# Side-chain swaps in an antibody Fv against a phosphopantetheine-binding protein

Target, a phosphopantetheine-binding protein from Actinomycetes (possibly one domain of it): MLKITEVRAAVVAEIEALLLEEDEDTAQVRGTARLHDIGLNSLMLARLIVQLEGVVGGDPFVAGLAEIADVRTVDDLVAAYERVAGALGVPVGSPS

Starting Fv: VH: EVKLQESGGGLVQPGGSLKLSCATSGFTSIFSPMYWVRQTPEKRLEWVAYISDPSGKTYYPDTVKGRFTISRDNAKNTLYLQMSRLKSEDTAMYYCARRDLRTNREYWGQGTTVTVSS VL: DIVLTQSPSSLSASLGDTITITCHASQNVIILISWYQQKPGNIPKLLIYKSSTLQTGVPSRFSGSGSGTGFTLTISSLQPEDIATYYCQQLFISPFTFGGGTKLEIK

The predicted pose of the binder on its target:
Amino acid sequence: MLKITEVRAAVVAEIEALLLEEDEDTAQVRGTARLHDIGLNSLMLARLIVQLEGVVGGDPFVAGLAEIADVRTVDDLVAAYERVAGALGVPVGSPS
Amino acid sequence: EVKLQESGGGLVQPGGSLKLSCATSGFTSIFSPMYWVRQTPEKRLEWVAYISDPSGKTYYPDTVKGRFTISRDNAKNTLYLQMSRLKSEDTAMYYCARRDLRTNREYWGQGTTVTVSS
Amino acid sequence: DIVLTQSPSSLSASLGDTITITCHASQNVIILISWYQQKPGNIPKLLIYKSSTLQTGVPSRFSGSGSGTGFTLTISSLQPEDIATYYCQQLFISPFTFGGGTKLEIK
């Protein structure tokens, strides 16, 4: 399970890994970059959300914390996974 | 043991109002989203409202927007659905549901029946 | 709204058979399709999410596949307890719509 502060680095690393498999330039992976502009097609995005569930420990889209249709940029993707990492980081028995 | 229990259903005339409740217990986190799904007499499943946590953002399909209001009281572990201006098309079994954020396991209550009839 | 079209609407099969149910989305939903089982008189139960990931405790004779707009649920070695209606749901964009259901009967 990933801490919130680790999520951005993990998301960027997984995006870069996918781009390298496709021989794409990874220098473009910036927070404001649109996912389709850096070369992430629909199939790559499907693989990414499977891989990120494994790394982060949860899935924000299945959980309903975010909608994939609203994810346009790297920052949008990071924010979605930060939401689930934050929610998972609350210990059992925490004050409500 | 995770439990969800709906209540507040009943028979109501068109144009009327009802407030459904969903009592929850046994969850290890209060931060997961909760939602209402209804099943019509024709057995169609329709998502009708959800509320996020912790922000409390709400979402509705157009078919109920402006007529239904979802809310939650985390201190009482209770989810609500306020329904107004009810139509015959709103007749259904209403379920509350919640997903476990870690396992993606989904929990549903047993449902409460709403019948909108003259 | 995304329309999910399930096929067939009903199906009769024998114990031990393998069957396939399809779900077609009116637009690309990537892999954000879930499958539910509703046995007679029971509430719906989540079987599969993200197209092919089995929920904990679901028998391995259930499987899912597909991406984009075309998805399948496959049930192998049909058992008497598989009598149910099966629904797909998309989680790509709200409203998170359901398919019309496929009623499975075992003869």
């Amino acid at each position: 399970m990933l801490k919130i502060t680790e999520v951005r680095a993990a998301v960027v690393a997984e995006i870069e890994a996918l781009l390298l498999e496709e021989d794409e330039d990874t220098a473009q992976v910036r927070g404001t970059a649109r996912l389709h502009d850096i070369g992430l097609n629909s199939l790559m995005l499907a693989r990414l959300i499977v891989q990120l569930e494994g790394v982060v420990g949860g899935d924000p889209f299945v959980a309903g914390l975010a909608e994939i249709a609203d994810v346009r940029t790297v920052d949008d993707l990071v924010a979605a996974y930060e939401r689930v990492a934050g929610a998972l980081g609350v210990p059992v028995g925490s004050p409500s | 043991e995770v439990k969800l229990q709906e209540s507040g259903g009943g028979l109501v005339q068109p144009g009327g109002s009802l407030k459904l409740s969903c009592a929850t217990s046994g969850f290890t986190s209060i931060f997961s989203p909760m939602y209402w799904v209804r099943q019509t007499p024709e057995k169609r499943l329709e998502w009708v409202a959800y509320i996020s946590d912790p922000s409390g953002k709400t979402y509705y399909p157009d078919t109920v927007k402006g007529r239904f209001t979802i809310s939650r009281d985390n201190a009482k572990n209770t989810l609500y659905l306020q329904m107004s201006r009810l139509k015959s098309e709103d007749t259904a079994m209403y379920y509350c549901a919640r997903r476990d954020l870690r396992t993606n396991r989904e929990y549903w209550g047993q449902g409460t029946t709403v019948t909108v009839s003259s | 709204d995304i329309v999910l079209t399930q096929s067939p609407s009903s199906l009769s099969a024998s114990l031990g058979d393998t069957i396939t149910i399809t779900c077609h989305a009116s637009q690309n939903v990537i892999i954000l399709i879930s499958w539910y089982q509703q046995k007679p008189g029971n509430i719906p139960k989540l079987l599969i999410y993200k197209s092919s990931t089995l929920q904990t405790g679901v028998p391995s004779r259930f499987s899912g596949s597909g991406s984009g707009t075309g998805f399948t649920l496959t049930i192998s070695s049909l058992q008497p307890e598989d009598i149910a209606t099966y629904y797909c749901q998309q989680l790509f964009i709200s409203p998170f719509t359901f398919g019309g259901g496929t009623k499975l009967e075992i003869k």

The site comprised a helical face spanning Ser42 to Glu53, a stretch of loop and helix from Asp59 to Ala69, and a patch from Ala87 to Val90. It was largely nonpolar, with three acidic residues: Glu53, Asp59 and Glu67. Target residues carry no prefix, while H: and L: mark the heavy and light chains, each numbered sequentially rather than by an antibody scheme.

All structures and binding effects here were computed, and none is an experimental finding. Each trial was compared with the parent, the best design up to that point.

## Trial 1: L:Asn28→Leu + L:Lys50→Tyr

Predicted affinity decreased sharply with these swaps, and the starting design remained the parent. L:Asn28 in CDR-L1 had hydrogen-bonded to Ser42. L:Lys50 in CDR-L2 had formed salt bridges with Glu53 and Asp59, bonded to the Ile49 backbone and rested against Ile49, Asp59 and Val62. The variant could not be placed reliably, so its contacts are unknown. Removing a positive charge from between two acids is a plausible cause.

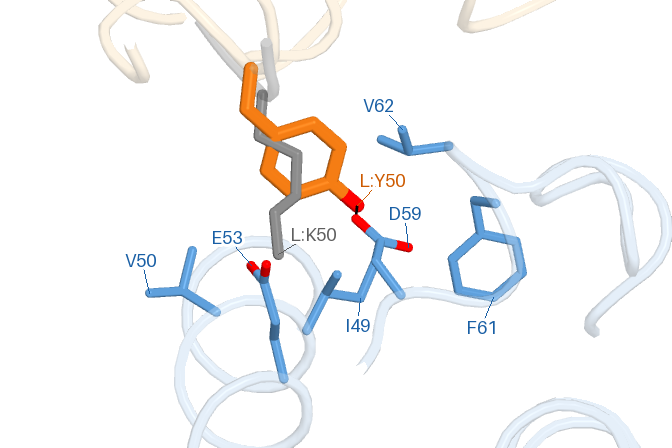
L:Lys50→Tyr near Ile49, Glu53, Asp59 and Val62, with the old side chain in gray, the new one in orange and target residues in blue. Throughout, dashed lines are the polar contacts of just the one model drawn; the text follows the consensus of the predictions, so the two can differ.

## Trial 2: L:Leu32→Met + L:Phe92→Tyr

Predicted binding was stronger, and both swaps were carried forward. In CDR-L1, L:Leu32 had touched Ile49, Phe61 and Ile68; methionine touched only Phe61, while L:Ile30 picked up Ile68. In CDR-L3, L:Tyr92 preserved phenylalanine's contacts with Ile68 and Ala69, including a backbone-to-backbone hydrogen bond with Ala69. Flexible methionine may have settled more easily into this nonpolar patch, but the contacts did not clearly explain the gain.

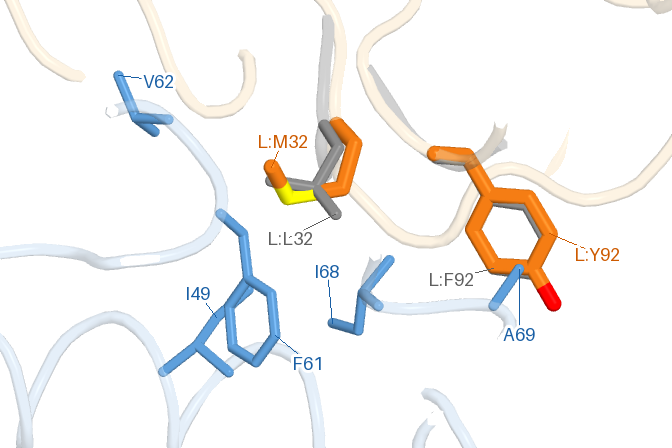
L:Leu32→Met + L:Phe92→Tyr with Ile49, Phe61, Ile68 and Ala69.

## Trial 3: H:Leu101→Ile + L:Phe96→Arg

This pair was predicted to be advantageous and entered the parent. In CDR-H3, H:Leu101 had lain against Leu65 and Ala87, whereas isoleucine met Ala63, Ala87 and Leu88. In CDR-L3, L:Phe96 had leaned on Glu67; arginine instead hydrogen-bonded to the backbone of Phe61 and Val62. L:Leu91 also gained contact with Val62. Arginine's long hydrogen-bond donor suits exposed carbonyls, although the benefit could not be divided between the swaps.

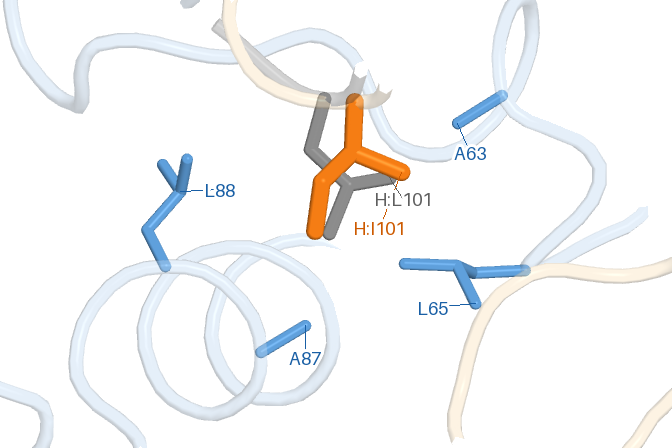
H:Leu101→Ile with Ala63, Leu65, Ala87 and Leu88.

## Trial 4: H:Asn104→His + L:Ile31→Trp

The variant ranked worse and was discarded. In CDR-H3, H:His104 kept asparagine's hydrogen bond to Glu53 and pressed against Glu53, Asp59 and Val62. L:Trp31 extended isoleucine's contacts with Ala46 and Ile49 to Ser42, Leu45 and Ile68, and bonded to the Ser42 backbone. Elsewhere, H:Ile101 shifted from Ala87 toward Asp59 and Leu65, H:Arg102 lost its bond to the Leu88 backbone, and L:Ile30 traded Leu45 for Ser42. The larger side chains may have gained contacts at the expense of overall fit.

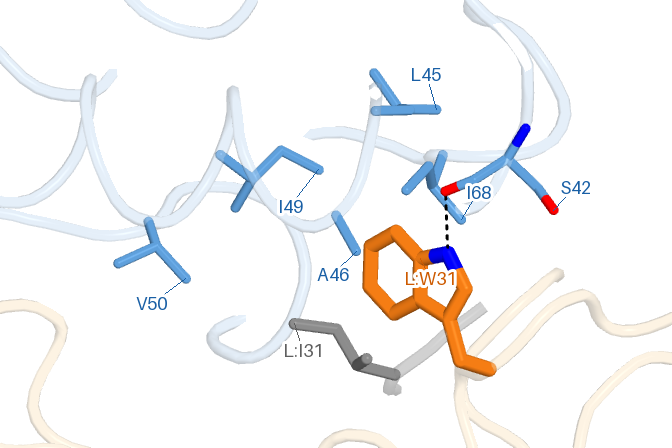
L:Ile31→Trp with Ser42, Leu45, Ala46, Ile49 and Ile68.

## Trial 5: H:Tyr50→Phe + L:Ser94→Gly

Both swaps together were predicted to be tolerated, and the parent was retained. In CDR-H2, H:Phe50 still touched Gly64 but lacked the hydroxyl that had bonded to its backbone. L:Gly94 lost serine's side-chain bond to Glu67 and kept the one made by its own backbone. H:Tyr59 moved against Glu67, while H:Asn104 released Glu53. Neither hydroxyl appeared essential, perhaps because water can satisfy exposed polar groups equally well.

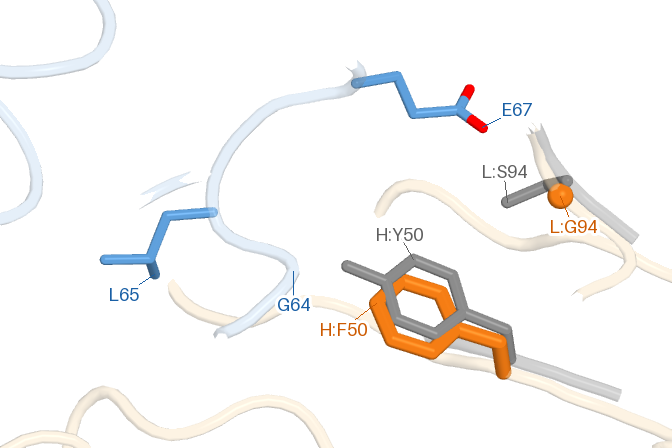
H:Tyr50→Phe + L:Ser94→Gly with Gly64, Leu65 and Glu67.

## Trial 6: H:Pro33→Ile + L:Asn28→Gly

Predicted affinity was essentially unchanged, so neither swap was kept. H:Pro33 in CDR-H1 had covered Gly64 and Leu65. Isoleucine covered Ala63 and Gly64 and, having the amide hydrogen that proline lacks, could form a backbone bond with Ala63. L:Asn28 had only grazed Ser42 in this parent, and glycine made no lasting contact. Its apparent dispensability pointed toward L:Lys50 as the costly loss in trial 1.

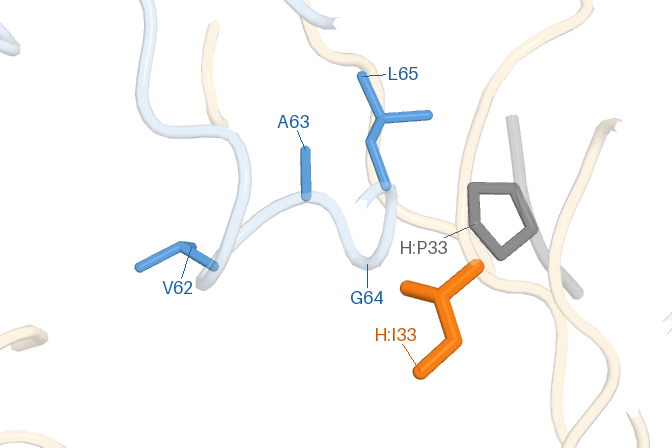
H:Pro33→Ile with Ala63, Gly64 and Leu65.

## Trial 7: H:Pro33→Leu + L:Tyr92→Arg

Predicted binding was weaker, and the parent stood. H:Leu33 reproduced proline's contacts. L:Arg92 stayed on Ile68 but lost both the contact and the backbone bond with Ala69, which L:Ile93 also left. The H:Asn104 bond to Glu53 disappeared as well. New contacts from H:Tyr50 to Glu67 and H:Ile101 to Val84 evidently did not compensate. Separation of CDR-L3 from Ala69 was the likeliest explanation.

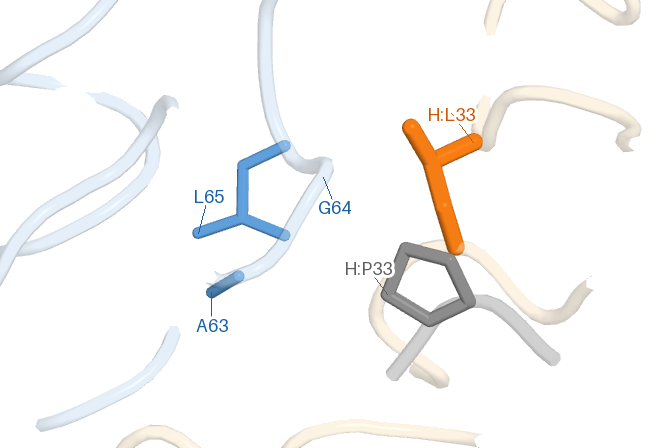
H:Pro33→Leu with Ala63, Gly64 and Leu65.

## Trial 8: H:Tyr59→Phe + L:Arg96→Ser

This combination was predicted to be damaging and was dropped. H:Tyr59 in CDR-H2 had merely brushed Glu67, and phenylalanine had no stable contact. L:Ser96 made neither of arginine's bonds to the Phe61 and Val62 backbone, and L:Leu91 came away from Val62. Serine was probably too short to reach those carbonyls, consistent with a contribution from arginine in trial 3.

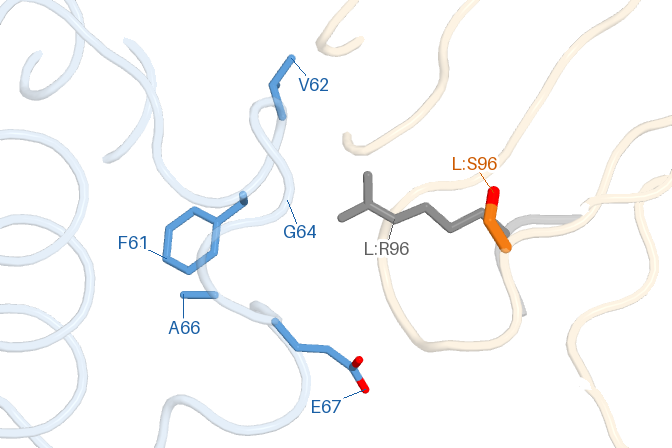
L:Arg96→Ser with Phe61, Val62 and Glu67.

## Trial 9: H:Tyr50→Met + L:Tyr92→Lys

The variant ranked level with the parent and did not replace it. H:Met50 touched Gly64 without tyrosine's hydrogen bond, but H:Ser52 now bonded to that backbone. L:Lys92 retained Ile68, Ala69 and the backbone pairing with Ala69. Set beside trial 7, this suggested that position 92 could accept a positive charge provided the pairing survived.

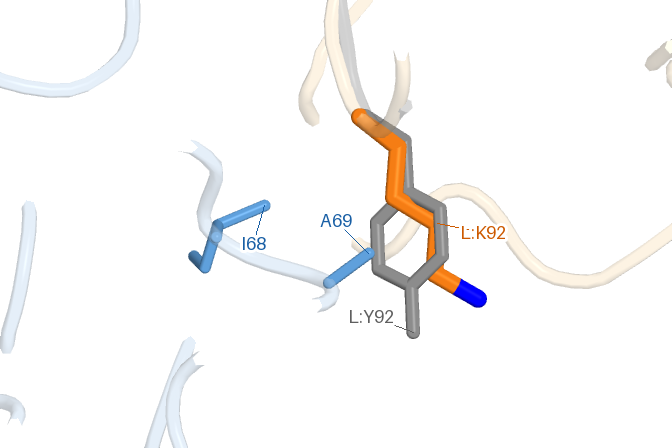
L:Tyr92→Lys with Ile68 and Ala69.

## Trial 10: H:Phe31→Tyr + H:Arg102→Met

Predicted affinity held steady, and the parent was kept. In CDR-H1, H:Phe31 had touched Ala87 and Val90, while tyrosine touched only Val90. H:Met102 in CDR-H3 gave up arginine's bond to the Leu88 backbone but still lay against that residue, and H:Ile101 gained Leu65. A long side chain against Leu88 seemed sufficient, with or without a charge.

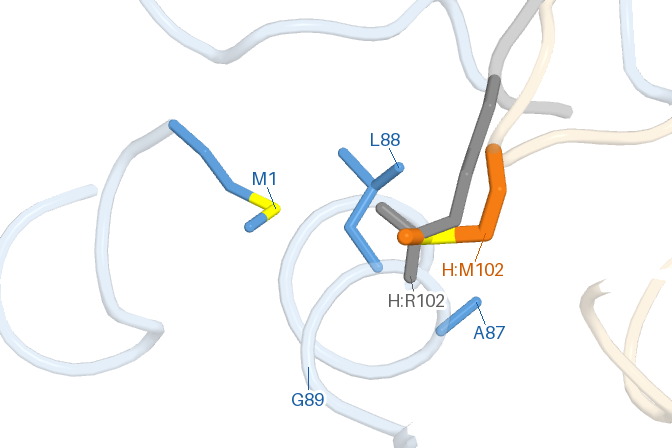
H:Arg102→Met with Ala87, Leu88 and Gly89.

## Trial 11: H:Phe31→Tyr + L:Tyr92→Phe

These swaps were predicted to be neutral and were not adopted. This time H:Tyr31 left Val90 and lay against Leu65, Arg83 and Ala87. L:Phe92 matched all of tyrosine's contacts. H:Arg102 gained a bond to the Ala87 backbone, while H:Asn104 lost its bond to Glu53 and L:Arg96 its bond to Val62. The hydroxyl at position 92 appeared unimportant, hinting that L:Met32 mattered more in trial 2, though it was never tested alone.

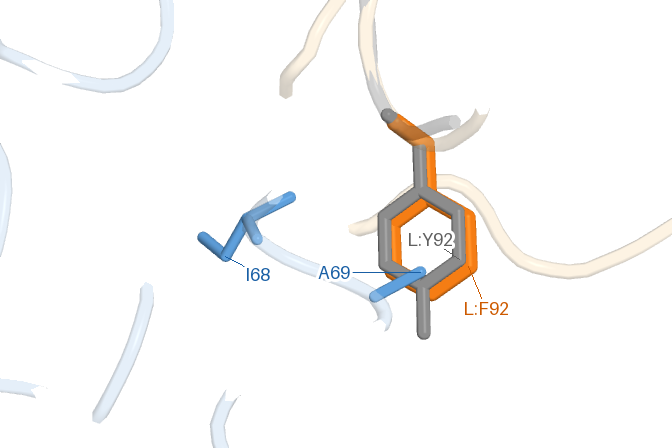
L:Tyr92→Phe with Ile68 and Ala69.

## Trial 12: H:Tyr50→Trp + H:Arg99→Gln

Predicted binding was about as strong as before, leaving the parent in place. H:Trp50 lost the hydrogen bond to Gly64 and scarcely reached it. In CDR-H3, H:Gln99 kept arginine's contact with Val62 and added a bond to the Ala63 backbone, while H:Ile101 lost Ala87. These changes may have offset one another, and the charge at position 99 appeared unnecessary.

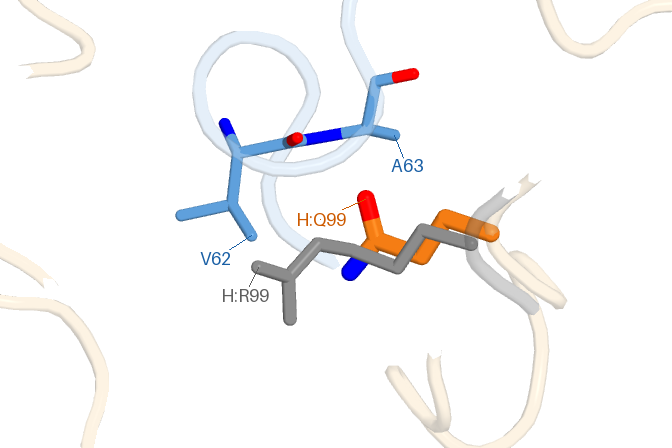
H:Arg99→Gln with Val62 and Ala63.

## Trial 13: H:Pro33→Val + H:Tyr59→Asn

The pair was predicted to be tolerated but was not carried forward. H:Val33 kept Gly64 and lost Leu65, and H:Asn59 gave up tyrosine's marginal contact with Glu67. H:Ile30 met Ser94 and Ser96 at the target's C-terminus. The apparent freedom at position 59 further implicated L:Arg96→Ser in trial 8.

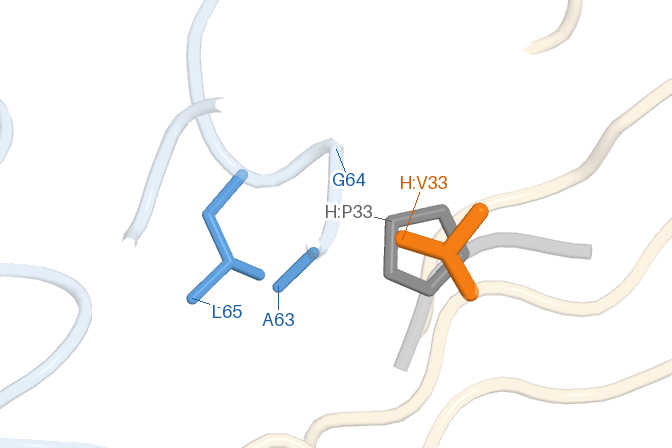
H:Pro33→Val with Ala63, Gly64 and Leu65.

## Trial 14: H:Pro33→Tyr + L:Lys50→Gly

Predicted binding was far weaker, and the variant was rejected. H:Tyr33 sat on Ala63 and Gly64 instead of Gly64 and Leu65. L:Gly50 lost all of lysine's interactions, including both salt bridges, and L:Ile31 lost Ile49. Leaving Glu53 and Asp59 without their positive partner probably dominated, although tyrosine's bulk could also have contributed.

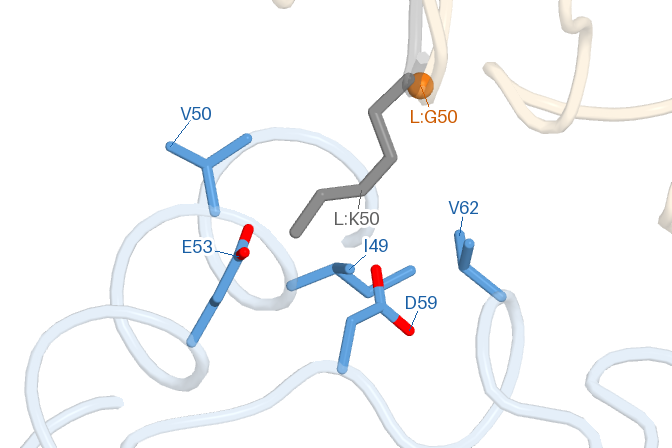
L:Lys50→Gly with Ile49, Glu53, Asp59 and Val62.

## Trial 15: L:Lys50→Pro + L:Leu91→Phe

The design ranked much worse, and the parent was unchanged. L:Pro50 made no persistent contact, and L:Ile31 again left Ile49. L:Phe91 added Phe61 to leucine's contact with Val62. That extra nonpolar contact apparently could not replace lysine's reach and charge.

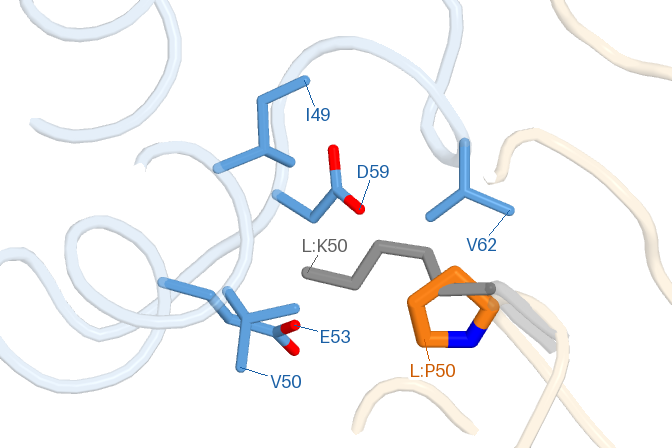
L:Lys50→Pro with Ile49, Glu53, Asp59 and Val62.

## Trial 16: H:Arg102→Lys + L:Tyr49→Phe

Predicted affinity decreased, and the swaps were set aside. H:Lys102 stayed against Leu88 without arginine's backbone bond, much as methionine had in trial 10. The framework residue L:Tyr49 had bonded to Glu53 and touched Val62; phenylalanine did neither. Its neighbor L:Lys50 lost its hold on Ile49, and H:Ile101 left Ala87. The missing hydroxyl was the likelier cause, perhaps because it helped position the residues around Glu53.

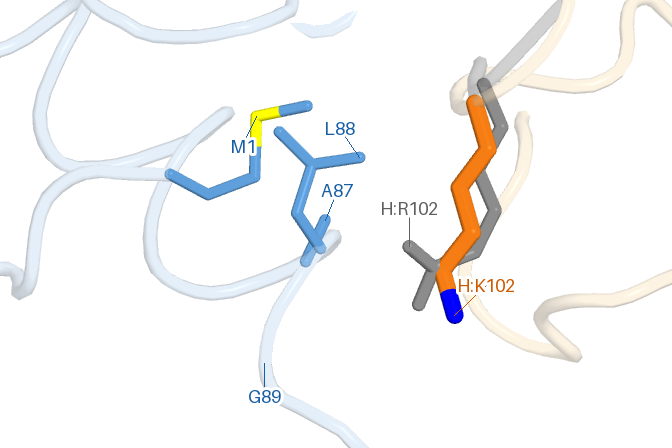
H:Arg102→Lys with Ala87, Leu88 and Gly89.

## Final design

The best design came from trial 3 and carried H:Leu101→Ile + L:Leu32→Met + L:Phe92→Tyr + L:Phe96→Arg. It ranked far better than the start, and its interface was predicted with confidence.

Final Fv: VH: EVKLQESGGGLVQPGGSLKLSCATSGFTSIFSPMYWVRQTPEKRLEWVAYISDPSGKTYYPDTVKGRFTISRDNAKNTLYLQMSRLKSEDTAMYYCARRDIRTNREYWGQGTTVTVSS VL: DIVLTQSPSSLSASLGDTITITCHASQNVIIMISWYQQKPGNIPKLLIYKSSTLQTGVPSRFSGSGSGTGFTLTISSLQPEDIATYYCQQLYISPRTFGGGTKLEIK

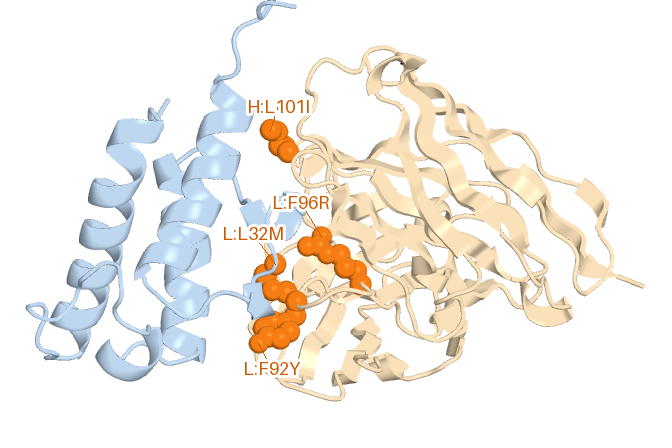
The final complex, with the target in pale blue, the binder in pale orange and side chains that differ from the start as orange spheres.

## What the predictions favor

Although swaps were always paired, the predictions most consistently favored L:Lys50, a long, positive side chain bridging Glu53 and Asp59. Every variant lacking it ranked far worse. They also favored a hydroxyl on L:Tyr49 for Glu53, the long donor L:Arg96 for the Phe61 and Val62 backbone, and a residue at L:92 that preserved backbone pairing with Ala69, as Phe, Tyr and Lys did.

The nonpolar surfaces were best matched by medium-sized hydrophobic residues: L:Ile30 and L:Ile31 on the helix around Ala46, L:Met32 on Phe61 and Ile68, and H:Ile101 on Ala63, Ala87 and Leu88. Positions H:31, H:33, H:50, H:59, H:99, H:102, L:28 and L:94 each accepted at least one replacement without predicted gain or loss.

The models argued against removing the charge at L:50, shortening L:96, pulling CDR-L3 off Ala69, or enlarging L:31 and H:104 together simply to add contacts.